# Mutating a nanobody against LuxU

The target is the phosphorelay protein LuxU from Vibrio: MKAVVNTDKIDELSRDIGEENLPMLFSIFIGELVDYAEALANGPTEQSEAEEQLKAISHSLKSSAASFGAERLCEFATRLDARYKTGEPINTDENRETMITCLHITKDEFIKLTE

The starting nanobody, numbered sequentially like the target: QVQLQESGGGLVQAGGSLRLSCTTSGFTSLIVNASWFRQAPGEEREFVGRIKLLIGDTRYADSVKGRFTISRDNAKNTFYLQMNSLKTEDTAVYYCAARDISSRGTYWGQGTQVTVSS

Every structure and binding effect described here is computed rather than measured.

## Step 1: I55F

Per the model, I55F probably lowers affinity for the target by a wide margin. In the binder's CDR2 loop, I55 rests against target T114. With phenylalanine there, the nanobody has no reliable placement, which suggests that the spot suits a compact aliphatic side chain better than a rigid ring.

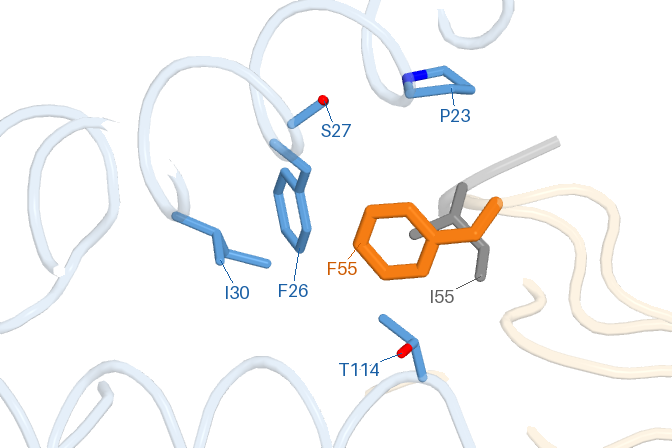
I55F near target P23, F26 and T114, with the old side chain gray, the new one orange and target residues blue. Each close-up shows one of several predicted models, with close polar atoms joined by dashes; the description keeps to bonds found in a majority of the models.

## Step 2: I101N

If I101N goes ahead, the incumbent (the best design so far) is expected to remain much the better binder. I101, in CDR3, lies against target T7 and I10. Asparagine is similar in size but polar, and the binding mode becomes uncertain, plausibly because an amide replaces that hydrophobic contact poorly.

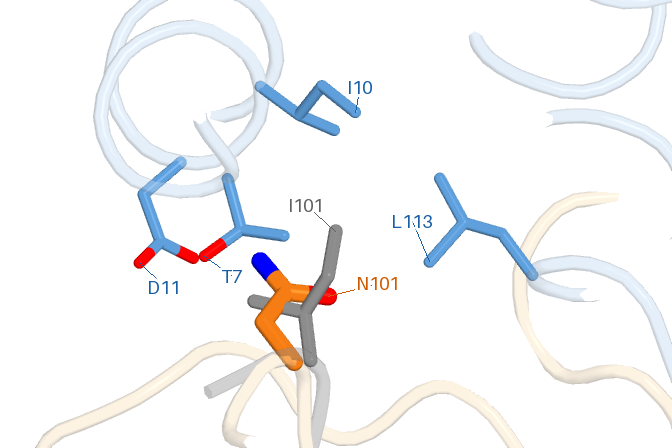
I101N laid onto the incumbent's pose, beside target T7, I10 and L113.

## Step 3: K52H+L53W+L54M

Modelled binding after K52H+L53W+L54M moves sharply downward. Among these CDR2 residues, K52 only grazes target T114 and E115, and L53 brushes target P23, while L54 nestles against target F26, L113 and T114. The variant forms no convincing complex. Disturbing L54 is a reasonable suspect, but the mutations cannot be separated.

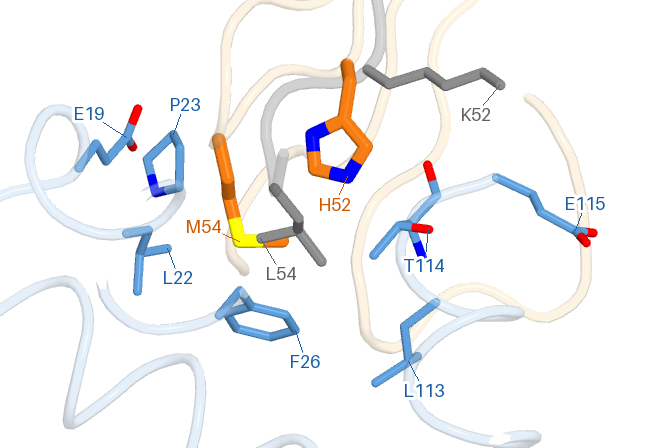
L54M and K52H overlaid on the incumbent's pose, near target F26, L113, T114 and E115.

## Step 4: L30I+N33R+S102Q

Here L30I+N33R+S102Q raises predicted binding, and the variant becomes the incumbent. In CDR3, S102 hardly reaches target T7, whereas the longer glutamine leans on it and hydrogen-bonds to target T7, D8 and D11.

In CDR1, position 30 keeps its backbone hydrogen bond to target D11 and its contact with E19, but gives up S14 and L22. Binder R33 bonds to the backbone of target E115, as the asparagine does, and binder L54 trades target L113 for L22. The glutamine's polar network is the most visible gain, though credit belongs to the set.

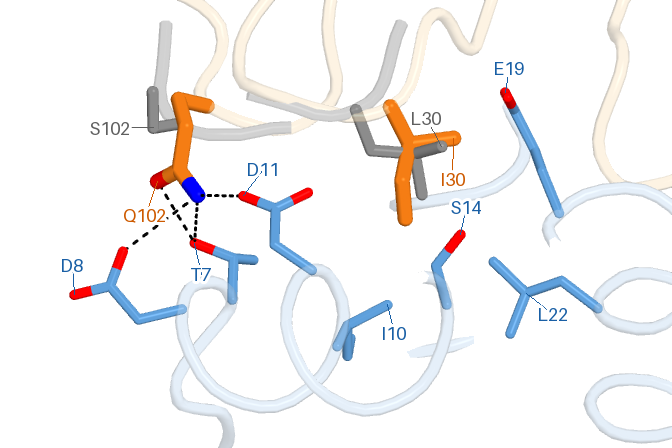
L30I and S102Q with target T7, D8, D11, S14, E19 and L22.

## Step 5: V32I

V32I is predicted to render the nanobody less potent at binding, so valine stays. Either side chain at this CDR1 position merely skims target L113, and binder L54 actually regains its contact with that residue. The contacts do not explain the loss.

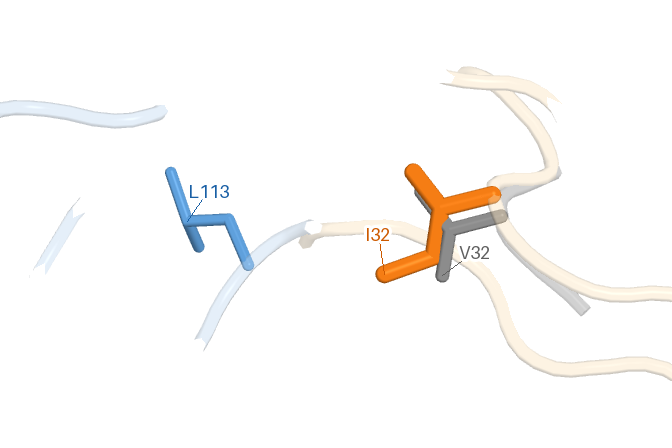
V32I beside target L113.

## Step 6: S29N+I55H

The model indicates that S29N+I55H probably cuts affinity severely. In the incumbent, S29 of CDR1 hydrogen-bonds to target D11 and binder I55 meets target T114, but the variant cannot be placed with confidence. Asparagine may misalign the hydrogen bond, and histidine, like phenylalanine earlier, may be the wrong shape for position 55.

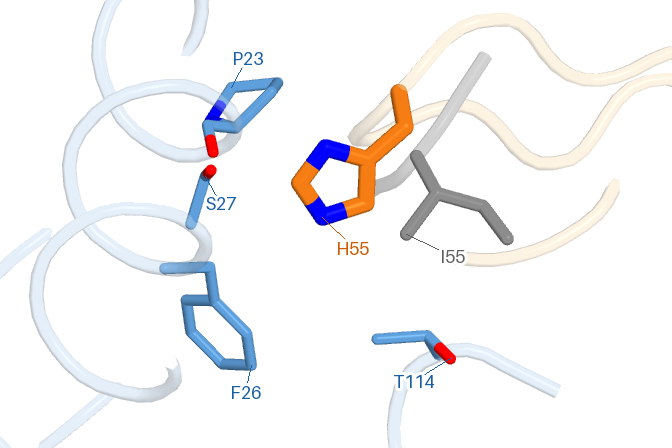
I55H superposed on the incumbent's pose, near target P23, F26 and T114.

## Step 7: I101L+Q102Y

Against I101L+Q102Y, the incumbent is predicted to be the better binder by far. Binder I101 touches target T7, I10 and L113, next to the hydrogen bonds made by binder Q102. Leucine shifts a branch point, while tyrosine replaces a flexible amide with a bulky ring. Together they leave no dependable bound structure.

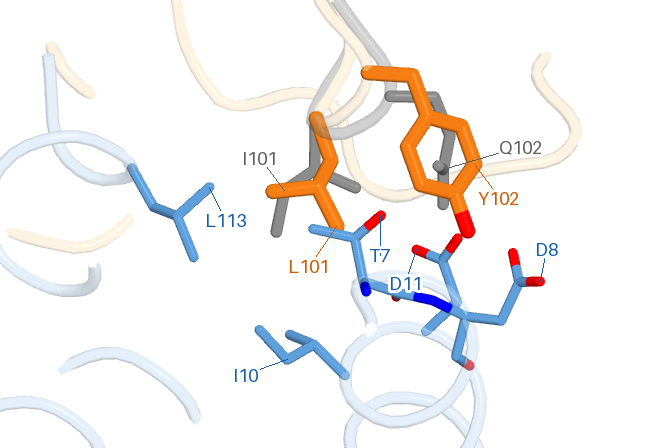
Q102Y and I101L laid onto the incumbent's pose, with target T7, D8, I10, D11 and L113.

## Step 8: I101L

With I101L alone, computed binding moves upward, and the mutation is carried forward. Leucine covers the same target residues, T7, I10 and L113, so the differences lie elsewhere. Binder R33 and R99 now press against target E115 as binder K52 eases off it, and binder R104 gains a hydrogen bond to the backbone of target K112.

Leucine's shape may let CDR3 settle more snugly. The result also points to Q102Y as the damaging half of step 7.

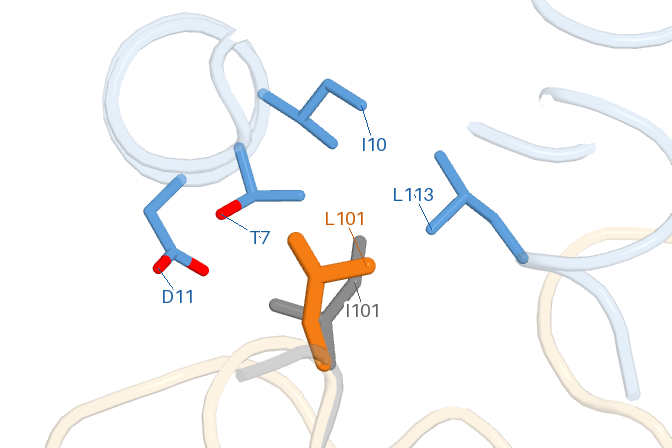
I101L among target T7, I10, D11 and L113.

## Step 9: R33K+L54Y

Here R33K+L54Y greatly lowers predicted binding. Binder R33 holds target E115 through a salt bridge, packing and a hydrogen bond to its backbone, while binder L54 sits against target L22, F26 and T114. The variant has no clear docking position. Lysine keeps the charge but lacks arginine's broad hydrogen-bonding head, and tyrosine may crowd the hydrophobic patch. Either could be responsible.

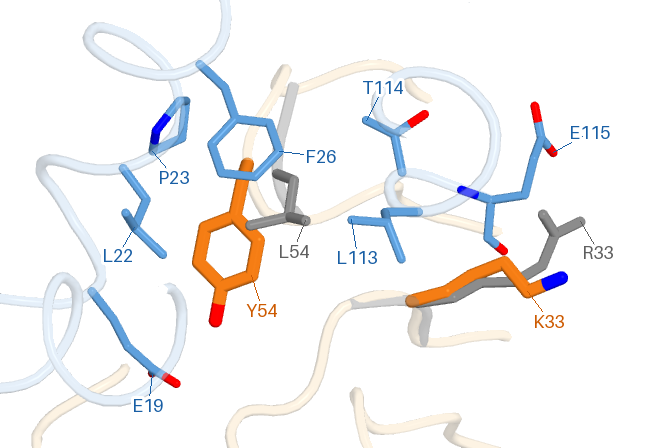
L54Y and R33K overlaid on the incumbent's pose, near target L22, F26, T114 and E115.

## Step 10: I30Y+L54S+L101Y

In the model, I30Y+L54S+L101Y makes the nanobody a far less potent binder. Aliphatic contacts change in every CDR: I30 with target E19, L54 with the patch around target F26, and L101 with target T7, I10 and L113. No trustworthy arrangement emerges. Serine may be too small and polar for its patch, and the tyrosines too large for theirs.

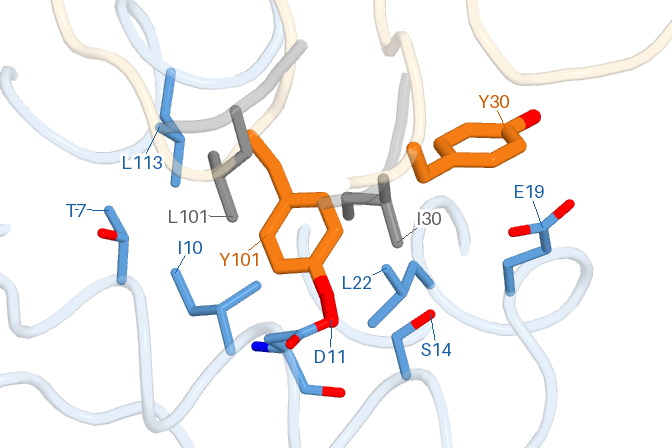
L101Y and I30Y with target T7, I10, S14, E19 and L113.

## Step 11: S29T+I30V+R33K

Per the model, S29T+I30V+R33K probably weakens affinity a great deal. Each CDR1 swap looks conservative, yet the original residues engage target D11, E19 and E115, and the variant finds no settled position. Small changes in branching and reach may add up where hydrogen bonds need precise geometry.

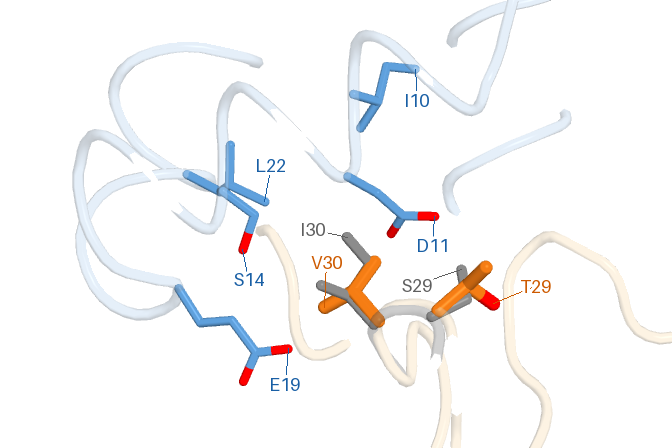
I30V and S29T superposed on the incumbent's pose, beside target D11, S14 and E19.

## Step 12: R33N+R104K

If R33N+R104K goes ahead, the incumbent is expected to outperform it by a long way. Binder N33 retains the hydrogen bond to the backbone of target E115 but loses the salt bridge and packing. In CDR3, R104 bonds to the backbone of target K112 and L113, whereas lysine makes no lasting contact. Binder R99 also stops packing against target E115.

Arginine seems well suited to this end of the target chain, which offers both negative charge and backbone carbonyls.

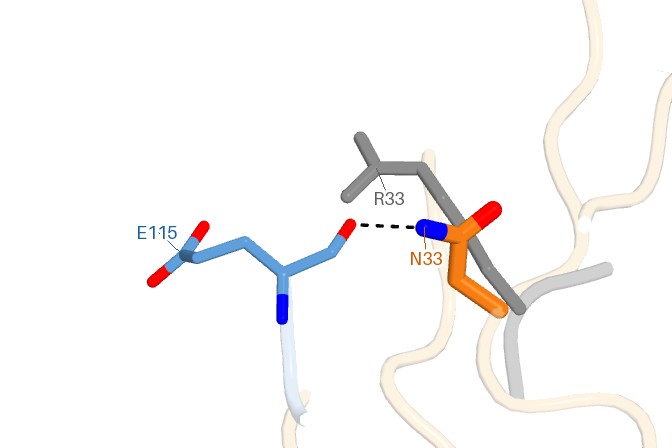
R33N beside target E115.

## Step 13: L101Y

After L101Y, modelled binding falls steeply relative to the incumbent. Leucine's fit against target T7, I10 and L113 gives way to an uncertain complex. This isolates one mutation from step 10 and shows that it is harmful by itself, likely because the site cannot house a large, hydroxyl-tipped ring.

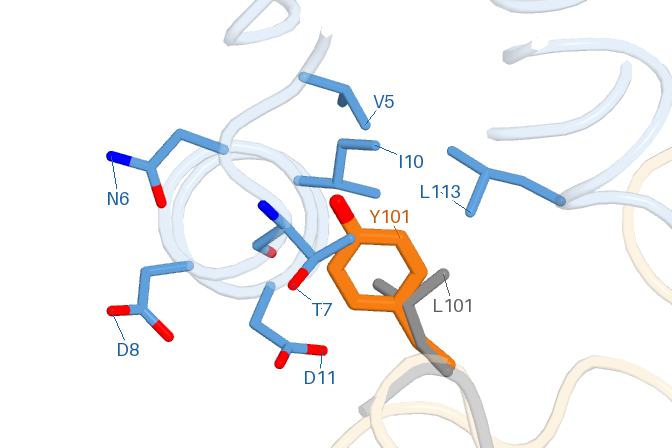
L101Y laid onto the incumbent's pose, among target T7, I10, D11 and L113.

## Step 14: I30L+R33S+Q102S

Here I30L+R33S+Q102S reduces predicted binding drastically. Positions 30 and 102 return to their starting residues, and the nanobody lacks a credible placement. The serines are presumably too short to reproduce R33's hold on target E115 or Q102's bonds to target T7, D8 and D11.

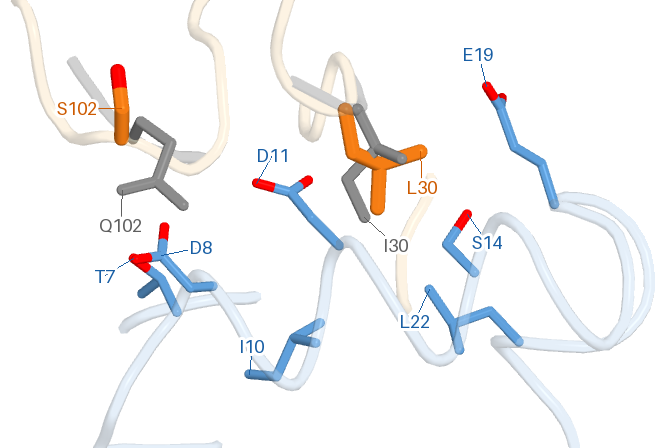
I30L and Q102S with target T7, D8, D11, S14 and E19.

## Step 15: S29Q+R33K+Q102D

S29Q+R33K+Q102D leaves the nanobody much less potent at binding, according to the model. Binder S29 and Q102 both hydrogen-bond to target D11, and binder R33 pairs with target E115. With them replaced, no well-defined complex appears. Aspartate at 102 would bring negative charge toward target D8 and D11, so repulsion is a plausible contributor.

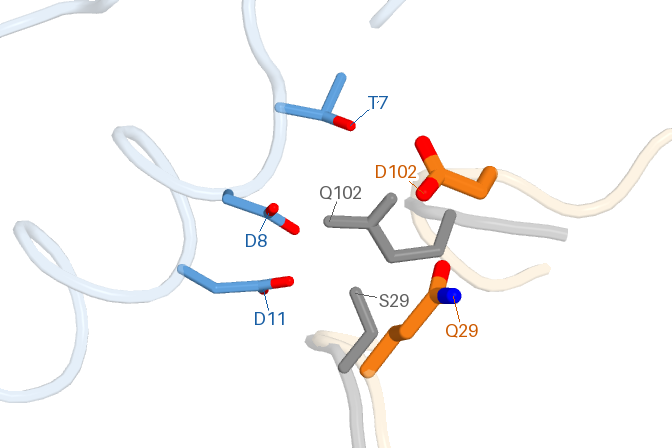
Q102D and S29Q overlaid on the incumbent's pose, near target T7, D8 and D11.

## Step 16: D57T+S103N

Per the model, D57T+S103N probably boosts affinity, and both mutations join the incumbent. Neither position 57 in CDR2 nor 103 in CDR3 touches the target consistently, before or after. Elsewhere, binder I30 picks up target S14 and binder L54 picks up target L113, while binder R33 loses its salt bridge and packing with target E115.

These contacts give no direct explanation. Removing a negative charge may help against an acidic surface, or the loops may shift subtly.

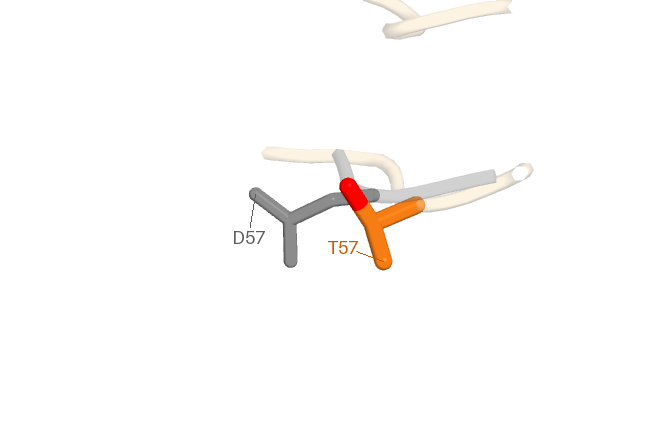
D57T, with no target residue close enough to draw.

## Step 17: R33N+T57S

Set beside R33N+T57S, the incumbent is predicted to remain the better binder. R33's hydrogen bond to the backbone of target E115 fades to a glancing touch with asparagine. Packing also disappears between binder I30 and target S14, and between binder R99 and target E115. Position 57 stays out of steady contact, making R33N the likelier cause, although step 16 shows that such positions can matter.

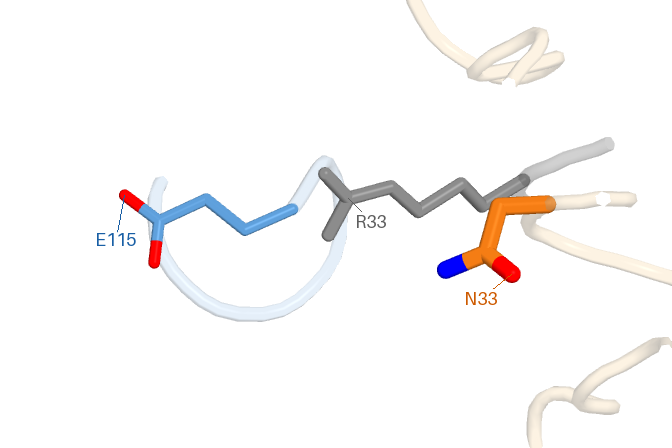
R33N next to target E115.

## Step 18: S29G+I30L+Q102S

Computed binding after S29G+I30L+Q102S moves far downward. Glycine loses S29's hydrogen bond to target D11, and serine at 102 forfeits the network with target T7, D8 and D11. Binder R99 and L101 loosen from target E115 and L113 respectively, though binder K52 gains packing against E115. Leucine at 30 preserves isoleucine's contacts, so the missing hydrogen bonds look like the main cost.

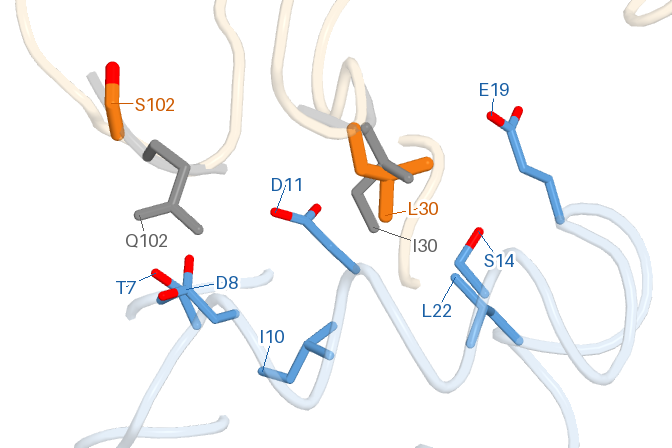
I30L and Q102S near target T7, D8, D11, S14 and E19.

## The resulting design

The best design overall comes from step 16 and carries L30I+N33R+D57T+I101L+S102Q+S103N. It is predicted to bind far better than the starting nanobody, with moderate confidence in the modelled interface.

Its sequence: QVQLQESGGGLVQAGGSLRLSCTTSGFTSIIVRASWFRQAPGEEREFVGRIKLLIGTTRYADSVKGRFTISRDNAKNTFYLQMNSLKTEDTAVYYCAARDLQNRGTYWGQGTQVTVSS

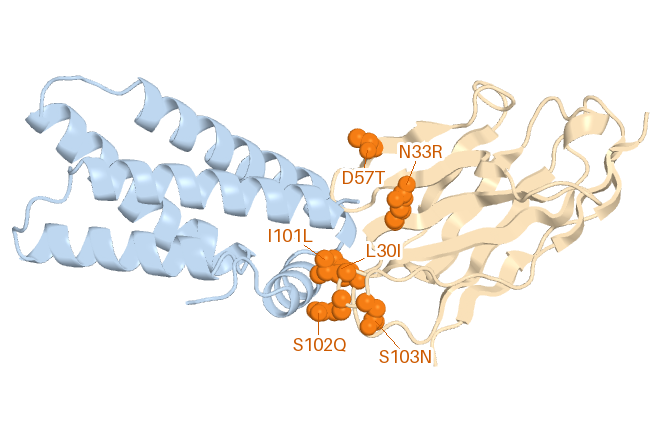
The final complex, with the target pale blue, the binder pale orange and side chains that differ from the start as orange spheres.

## What LuxU wants from a binder

The predictions favor neutral hydrogen-bonding groups facing target T7, D8 and D11. Glutamine at binder position 102 spans that cluster, while S29 and the backbone of I30 also engage target D11. The I30 side chain lies against target S14 and E19.

For packing, they favor medium-sized aliphatic residues: binder L101 against target T7, I10 and L113, binder L54 against target L22, F26, L113 and T114, and binder I55 against target T114. The evidence is cleanest at 101, where leucine beats isoleucine and both asparagine and tyrosine fare badly.

Around the target's glutamates, they favor positive side chains. Binder R33 and R99 bond to the backbone of target E115, binder K52 forms a salt bridge with it, and the framework's R72 pairs with target E19. Every variant that replaces R33 loses ground, though each carries other mutations too.

The predictions argue against rings at binder positions 55, 101 and 102, and against isoleucine at 32. On the weaker evidence of combined mutations, they also discourage a short or acidic residue at 102, replacing S29 or L54, and treating lysine as a stand-in for arginine at 33 or 104.